# Fitting a nanobody to a Brevundimonas cupin

A tryptophan, the largest of the amino acids, sits in a helix on the face of our target, a cupin domain-containing protein from Brevundimonas. The same face offers acidic side chains, leucines, a histidine and a methionine. The binder is a 117-residue nanobody that approaches with its three variable loops, CDR1, CDR2 and CDR3. All structures and binding effects here are computed predictions, not experimental findings.

Target sequence: MGGAIETFAALDHLVLLDAEGGAAPLLRSADAWRSVNRSPGGRVIGFSRPQTAEDLHPDKWEMHPAGDEFLHLIEGELEVVLDLPDGGPDAQTRLTLTQGGAVVVPCGVWHRLLLRRPSALMFVTPAGGTRMRPVDAGA

Starting nanobody: QVQLVESGGGLVQSGDSLRLSCTASGRSISTFLMGWYRQAPGKRRELVADITILGSTNYADSVKGRFTISRDNTKDTVYLQMNSLKPEDTAVYYCNAIPQIPYLAYWGKGTQVTVSS

Folding the sequences together gives this model.
């Protein structure tokens, strides 16, 4: 344990879980994600309250090559769209998350989050290596 | 997509005050971490102040007690009140907006603040 033990507002922070079992709150900043990406073997806990579809980057797929991602829907409703490797152009799986629901997105799986209504979610994501690609527009 | 436009910069004398404004268009700022950064010639861009979704503020040591960040989500505007300006505050000041699920930060084009002795 480093520093004084204090409470903090979860929505304003990321929590970096390092490979040695440490947990460090990082106040969100322009550089906070850079610090997360430079923590080999680490994971980050984050909290989000998306209000509109754009808050979940609906035009991009994302994938975490460094490990599995845990998503927990605290409130609201969203879809997790998975681009699974054995399908053709239409081979996408859609999973509905509602309040209290959770999912583990495996390492290497491309996915998107589509907001159905204003929501609150928590995620535990591998630190570093996240990849993004555009959703194909009619290709 | 978010466009950020800063205003309120200029040339002032040491001891003066200025108020910078940053107005966003395209999306509401209510879900963004908003901040002001500055870059003086030959120096790295540095955080001046930021304000979280829940209103917590953070300030660089060099500006504590002199500068105040605030936000008005109904006008999609963030402000930097700069009091007791010093020549070392001379820089281009940039507005910054960071989404809750980080993809890319949005940056304004900057506004020049020049403080003469």
């Amino acid at each position: 344990m480093g520093g004084a033990i204090e409470t903090f507002a979860a929505l304003d922070h990321l929590v970096l879980l390092d490979a040695e079992g440490g947990a460090a709150p990082l106040l969100r900043s322009a550089d906070a994600w850079r610090s997360v990406n430079r923590s080999p073997g680490g994971r980050v806990i984050g909290f989000s309250r998306p209000q509109t579809a754009e808050d979940l980057h609906p035009d991009k797929w994302e994938m975490h090559p460094a490990g599995d991602e845990f998503l927990h829907l605290i409130e609201g409703e969203l879809e997790v769209v998975l681009d699974l490797p054995d399908g053709g152009p239409d081979a996408q799986t859609r999973l509905t998350l509602t309040q209290g629901g959770a999912v583990v997105v495996p390492c290497g799986v491309w996915h998107r989050l589509l907001l159905r209504r204003p929501s609150a979610l928590m995620f535990v994501t591998p630190a570093g290596g996240t990849r993004m690609r555009p959703v194909d527009a009619g290709a | 997509q978010v466009q950020l436009v800063e205003s309120g910069g200029g040339l002032v004398q040491s001891g003066d005050s200025l108020r910078l404004s940053c107005t966003a268009s395209g999306r509401s700022i209510s879900t963004f971490l908003m901040g002001w950064y500055r870059q003086a010639p030959g120096k790295r861009r540095e955080l001046v102040a930021d304000i979280t979704i829940l209103g917590s503020t953070n300030y660089a040591d060099s500006v504590k007690g002199r500068f105040t960040i605030s936000r008005d989500n109904t006008k999609d505007t963030v402000y930097l009140q700069m009091n007791s300006l010093k020549p070392e505050d001379t820089a281009v000041y940039y507005c910054n907006a960071i989404p809750q699920i980080p993809y890319l930060a949005y940056w304004g084009k900057g506004t020049q603040v020049t403080v003469s002795s």

Residues are numbered sequentially along each chain, without an antibody numbering scheme. Substitutions are always in the binder, and each mutant is compared with the parent sequence, meaning the best design so far.

At the start, the binder's CDR1 forms a salt bridge from R27 to target D55 and rests L33 on target R28 and S29. CDR2 gathers around target D12, while CDR3 touches target A30, S48, R49 and H57.

## CDR1 and CDR2 at the target's aspartates

Relative to the starting sequence, T31N+I53F is predicted to bind better. In CDR1, T31 only grazes the target, whereas N31 hydrogen bonds to target D55 and the backbone of R49. An amide reaches farther than threonine's hydroxyl and can both donate and accept hydrogen bonds. In CDR2, the loosely placed I53 gives way to a ring that lies against target L11 and R28, while its backbone hydrogen bonds to D12. Either substitution could account for the gain, and both enter the parent sequence.

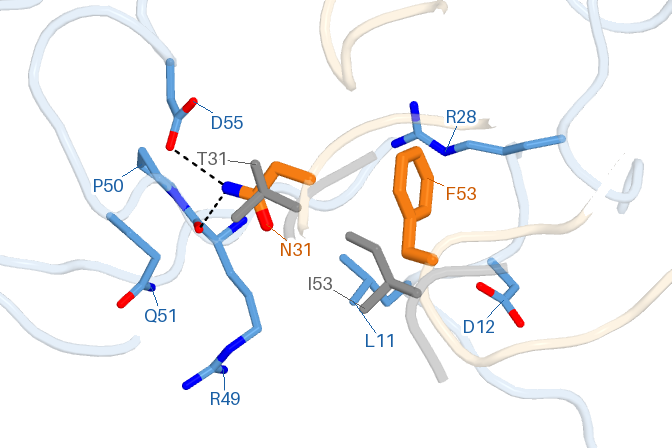
T31N+I53F near target L11, D12, R28, R49 and D55, with old side chains in gray, new ones in orange and target residues in blue. Here and below, any dashes link polar atoms that lie close in one sampled model; a bond that most other predictions lack is treated as absent in the text.

L33K+T52V produces much looser predicted binding than the parent sequence. The model cannot place this mutant reliably, so only the old contacts offer clues. Binder T52 hydrogen bonds to target D12 and leans on L27, and valine keeps its shape but lacks the hydroxyl. Lysine in place of binder L33 would also bring a positive charge close to target R28. Neither is kept.

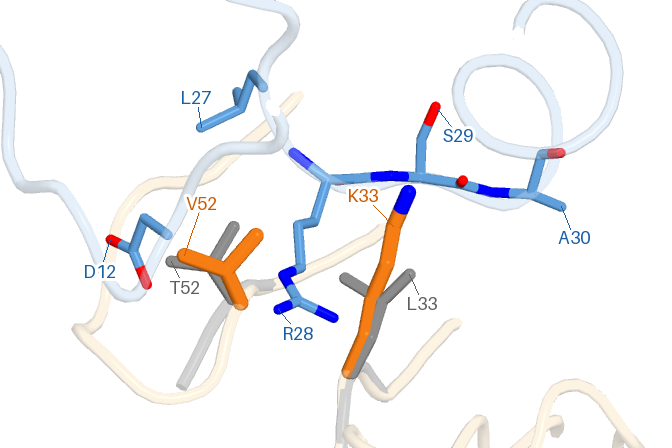
L33K+T52V laid onto the parent's pose, with target D12, L27, R28, S29 and A30.

The D50E+F53V mutant is predicted to bind about as well as the parent sequence. In CDR2, the longer E50 settles against target S29, which D50 hardly reaches. V53 still touches target L11 but gives up the ring's contact with R28 and the backbone bond to D12, and binder L33 also loses touch with R28. Gains and losses may cancel, or a smaller hydrophobic residue may suffice at 53. The parent stays.

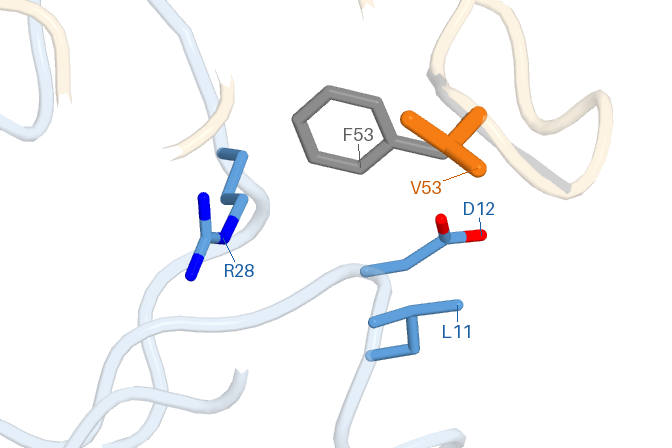
F53V beside target L11, D12 and R28.

With N31V+L33K+G55R+I101L, predicted affinity falls far below that of the parent sequence, and no dependable pose emerges. Valine cannot reproduce the side-chain hydrogen bonds of binder N31, and lysine again replaces L33. Arginine adds bulk where binder G55 skims target D12, while leucine reshapes the CDR3 residue lying on target H57. The loss cannot be pinned on any one of these, and all are dropped.

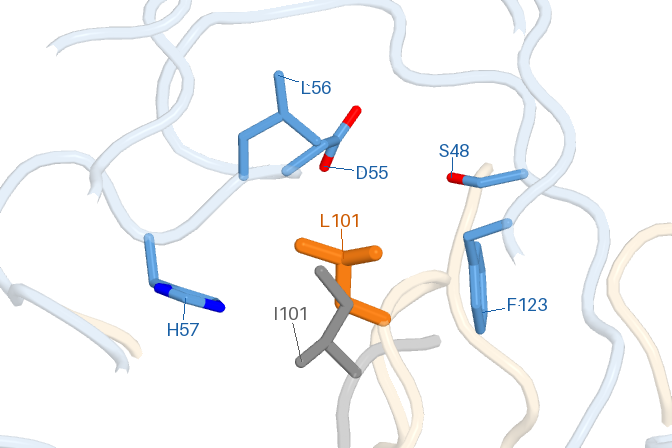
I101L among target S48, D55, L56, H57 and F123.

## CDR3 and the surface around target W33

If R27K+L33F+Y103M+L104I goes ahead, the parent sequence is expected to remain the better binder. K27 forms its salt bridge with target E54 instead of D55, and F33 lies on D12 and R28 instead of R28 and S29. In CDR3, M103 trades tyrosine's contacts with target T130 and M132 for W33, while I104 reaches M132.

Elsewhere, binder Y37 meets target A30 and I101 meets L56. However, N31 loses its bond to the target's R49 backbone, and F53 loses both R28 and its backbone bond to D12. The binder seems to shift, with new contacts failing to repay the old ones, and the mutant is set aside.

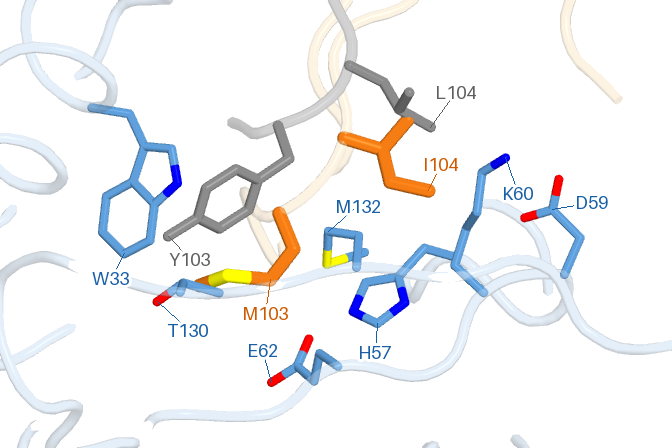
Y103M+L104I near target W33, H57, T130 and M132.

In the Q100L+Y103W mutant, the predicted association with the target is weaker than in the parent sequence, and the pose is uncertain. Binder Q100 normally sits against target S48, hydrogen bonding to it and to the backbones of R28 and R49. Leucine has no amide to offer this polar spot. Tryptophan also enlarges the ring that meets target T130 and M132, so either substitution could be responsible. Neither carries forward.

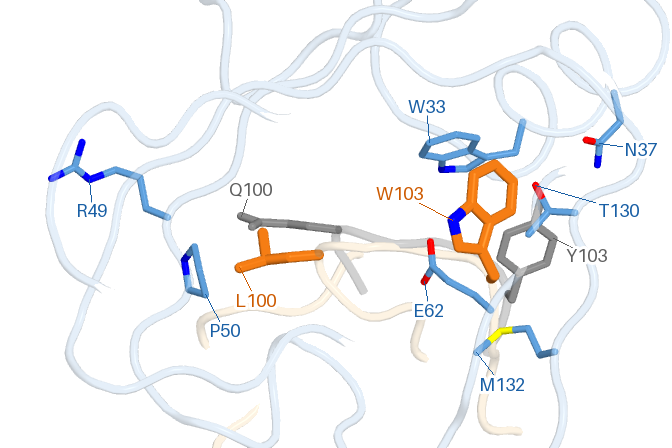
Q100L+Y103W with target W33, R49, P50, T130 and M132.

## Around target R28 and S29

Relative to the parent sequence, N31Y+L33Y+D50R+F53Y is predicted to bind far worse. No trustworthy pose is found, but crowding is plausible. Large rings replace the binder's compact N31 and L33, F53 gains a hydroxyl near target L11, and position 50 becomes longer and positively charged beside target S29. The parent is unchanged.

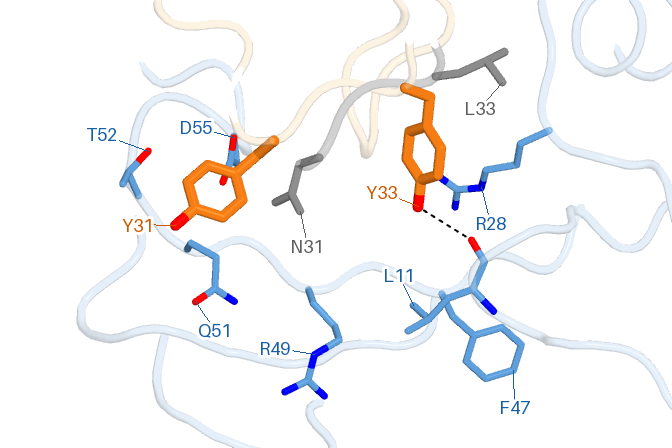
N31Y+L33Y near target L11, R28, F47, R49 and D55.

L33Y+P102Q yields much looser predicted binding than the parent sequence, again without a reliable pose. Tyrosine may be too large for the space binder L33 fills against target R28 and S29. Glutamine also replaces a proline that rests on target W33, so the case against tyrosine remains circumstantial. Both are discarded.

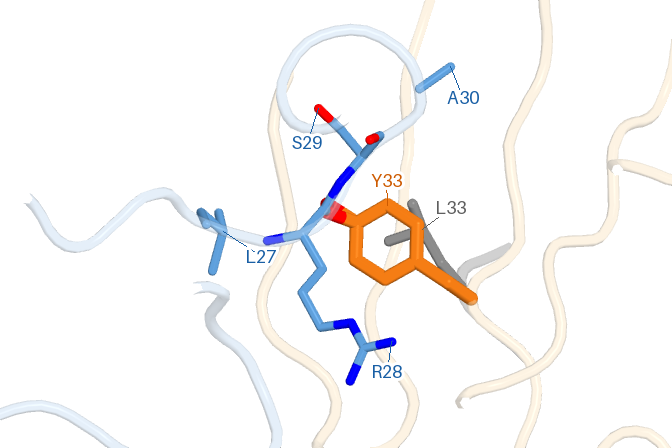
L33Y beside target L27, R28, S29 and A30.

## From target H57 to M132

The P99D+L104V mutant is predicted to bind the target worse than the parent sequence. Binder P99 only brushes target R28, whereas D99 touches and hydrogen bonds to H57. V104 has no lasting contact, where leucine at least skims target H57 and K60, and binder F53 loses its backbone bond to D12. Proline may help by shaping CDR3, but whatever the cause, the new hydrogen bond is not enough and the parent stays.

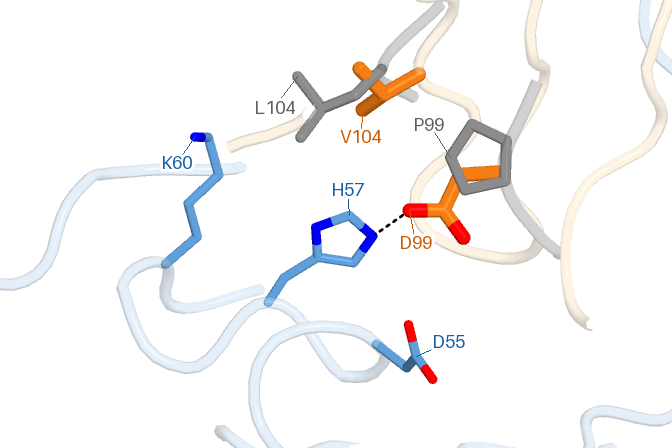
P99D+L104V near target D55, H57 and K60.

For T52S+Y103K, predicted affinity drops far below that of the parent sequence, and the binder has no convincing placement. Serine keeps the hydroxyl that binder T52 offers target D12 but lacks the methyl group, which may help it fit against L27. Lysine puts a flexible, charged chain where a ring lay on target T130 and M132. Neither is retained.

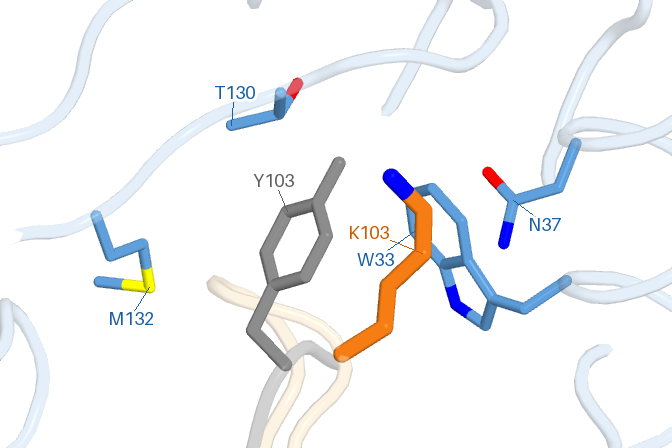
Y103K laid onto the parent's pose, with target W33, N37, T130 and M132.

If S56A+L104F goes ahead, the parent sequence is expected to be outperformed. In CDR2, A56 keeps serine's contact with target L27, a natural partner for a methyl group. In CDR3, F104 lies against target H57 and M132, where leucine barely reached the surface, and binder Y103 adds a contact with H64. Fuller nonpolar packing may explain the gain, though the two substitutions are not tested apart. Both join the parent sequence.

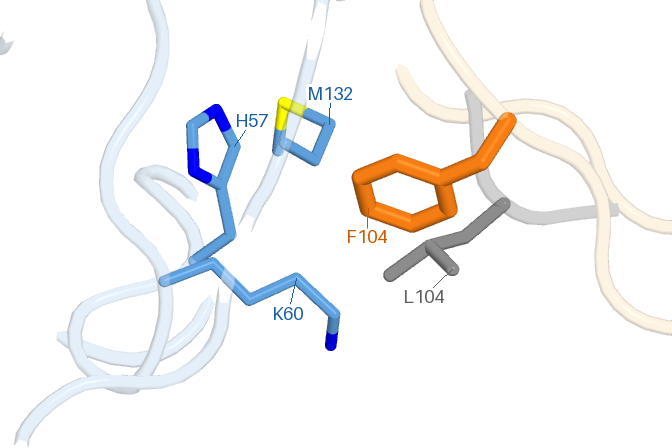
L104F with target H57, K60 and M132.

## Across all three loops

In the R27L+L33R+F53Y+P99I mutant, the predicted hold on the target is far weaker than in the parent sequence. With no credible pose, the explanation rests on chemistry. Leucine cannot keep binder R27's salt bridge to target D55, and arginine at 33 would face the like charge of target R28. The mutant also adds a hydroxyl to the ring beside target L11 and removes a proline from CDR3. None of it is kept.

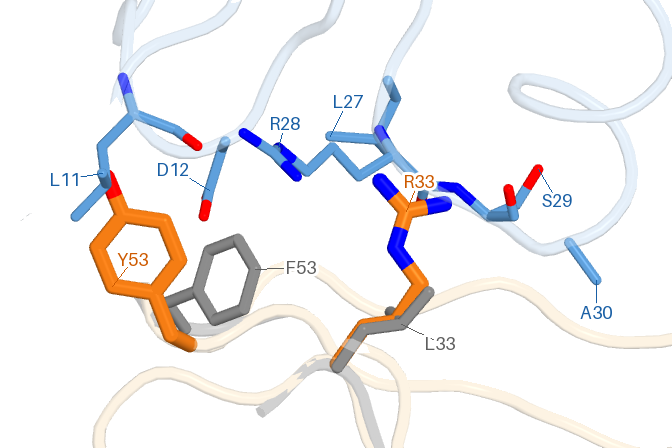
F53Y+L33R laid onto the parent's pose, with target L11, D12, L27, R28, S29 and A30.

Relative to the parent sequence, N31V+F53I+L54D+Y103K is expected to bind far worse, and its position on the target is unresolved. The binder loses N31's amide and F53's ring. Aspartate in place of binder L54, which lies on target L11 and D12, would set one negative charge beside another. Lysine replaces a tyrosine that now nestles among target W33, E62, H64, T130 and M132 and hydrogen bonds to E69. The parent stays.

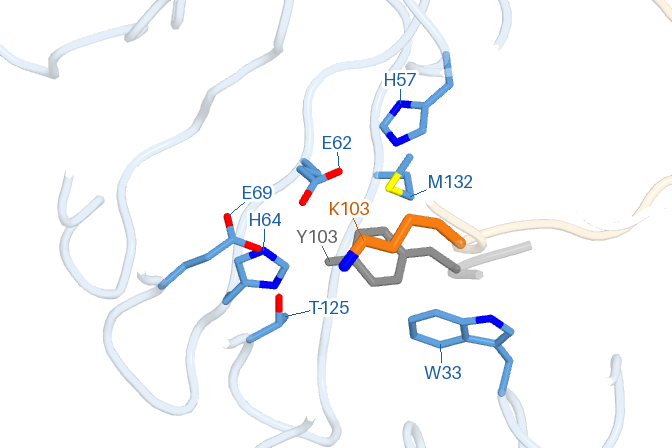
Y103K among target W33, H57, E62, H64, E69 and M132.

F32L+P102S+Y103P+F104L gives tighter predicted binding than the parent sequence. Binder position 32 has no steady target contact before or after. S102 gives up proline's packing and backbone bond with target W33. P103 lies on that tryptophan, a common pairing of rings, but sheds tyrosine's other contacts. The restored L104 touches target M132 but not H57.

Elsewhere, binder R27 now also presses against target D55, and I101 against L56. The contacts alone do not explain the gain, though moving the proline along may give CDR3 a more suitable shape. All four substitutions enter the parent sequence.

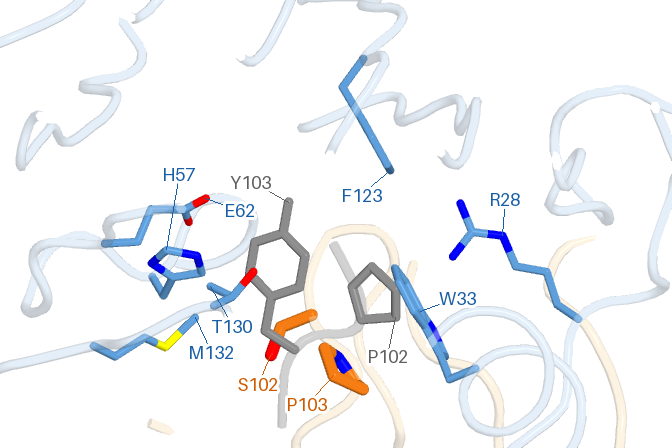
Y103P+P102S near target W33, H57, E62, T130 and M132.

The L54V+Q100A mutant is predicted to bind far worse than the parent sequence, with no dependable pose. Valine shortens the binder's reach toward target L11 and D12. Alanine, like leucine earlier, removes the amide from Q100, which links target R28, S48 and R49. Both mutants are consistent with that amide mattering, although neither isolates it. The parent is retained.

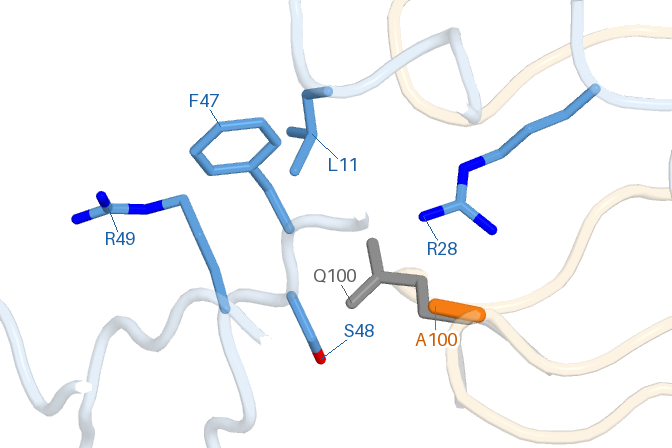
Q100A with target L11, R28, F47, S48 and R49.

With R27Y+F53S, predicted affinity decreases relative to the parent sequence. Y27 still lies against target E54 and D55 and hydrogen bonds to both, but a neutral ring cannot form arginine's salt bridge. S53 hardly reaches target L11 and D12, and binder N31 sits less snugly against D55. Lost charge pairing and lost hydrophobic contact are both plausible causes, and neither substitution is kept.

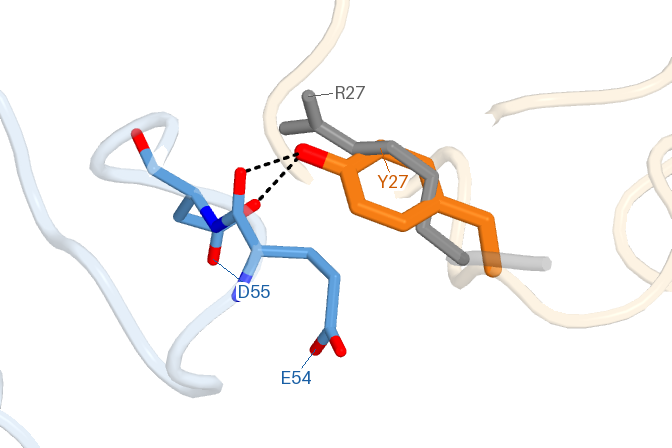
R27Y beside target E54 and D55.

## What this target wants from a binder

The best design carries T31N+F32L+I53F+S56A+P102S+Y103P. It is predicted to bind far better than the starting nanobody, with moderate confidence in the modelled interface.

Final nanobody: QVQLVESGGGLVQSGDSLRLSCTASGRSISNLLMGWYRQAPGKRRELVADITFLGATNYADSVKGRFTISRDNTKDTVYLQMNSLKPEDTAVYYCNAIPQISPLAYWGKGTQVTVSS

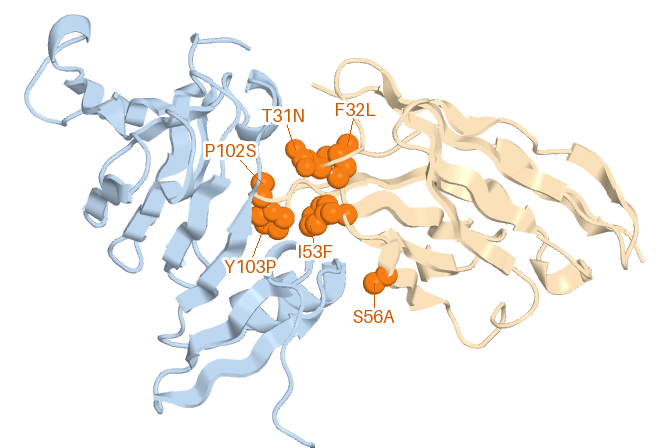
The final complex, with the target in pale blue, the binder in pale orange and side chains that differ from the start as orange spheres.

Every mutant combines substitutions, so preferences at single positions are inferences. In CDR1, the predictions favor arginine at 27 to pair with target D55, a small amide at 31 to link D55 with the R49 backbone, and leucine at 33 against target S29.

In CDR2, they favor threonine at 52, with its hydroxyl on target D12, surrounded by nonpolar side chains. Binder F53 and L54 cover target L11, and A56 meets L27. Valine at 53 also appears workable alongside E50.

In CDR3, they favor glutamine at 100 for the polar spot formed by target R28, S48 and R49. The remaining contacts call for nonpolar residues: binder I98 on target A30, I101 on L56 and H57, P103 on W33, and L104 on M132.

The predictions argue against positive or aromatic residues at binder position 33, lysine at 103, an acid at 54, and removing the polar groups at 27, 31, 52 or 100. They also caution against chasing extra contacts, since a mutant can gain a hydrogen bond and fare worse, or shed a well-connected tyrosine and fare better.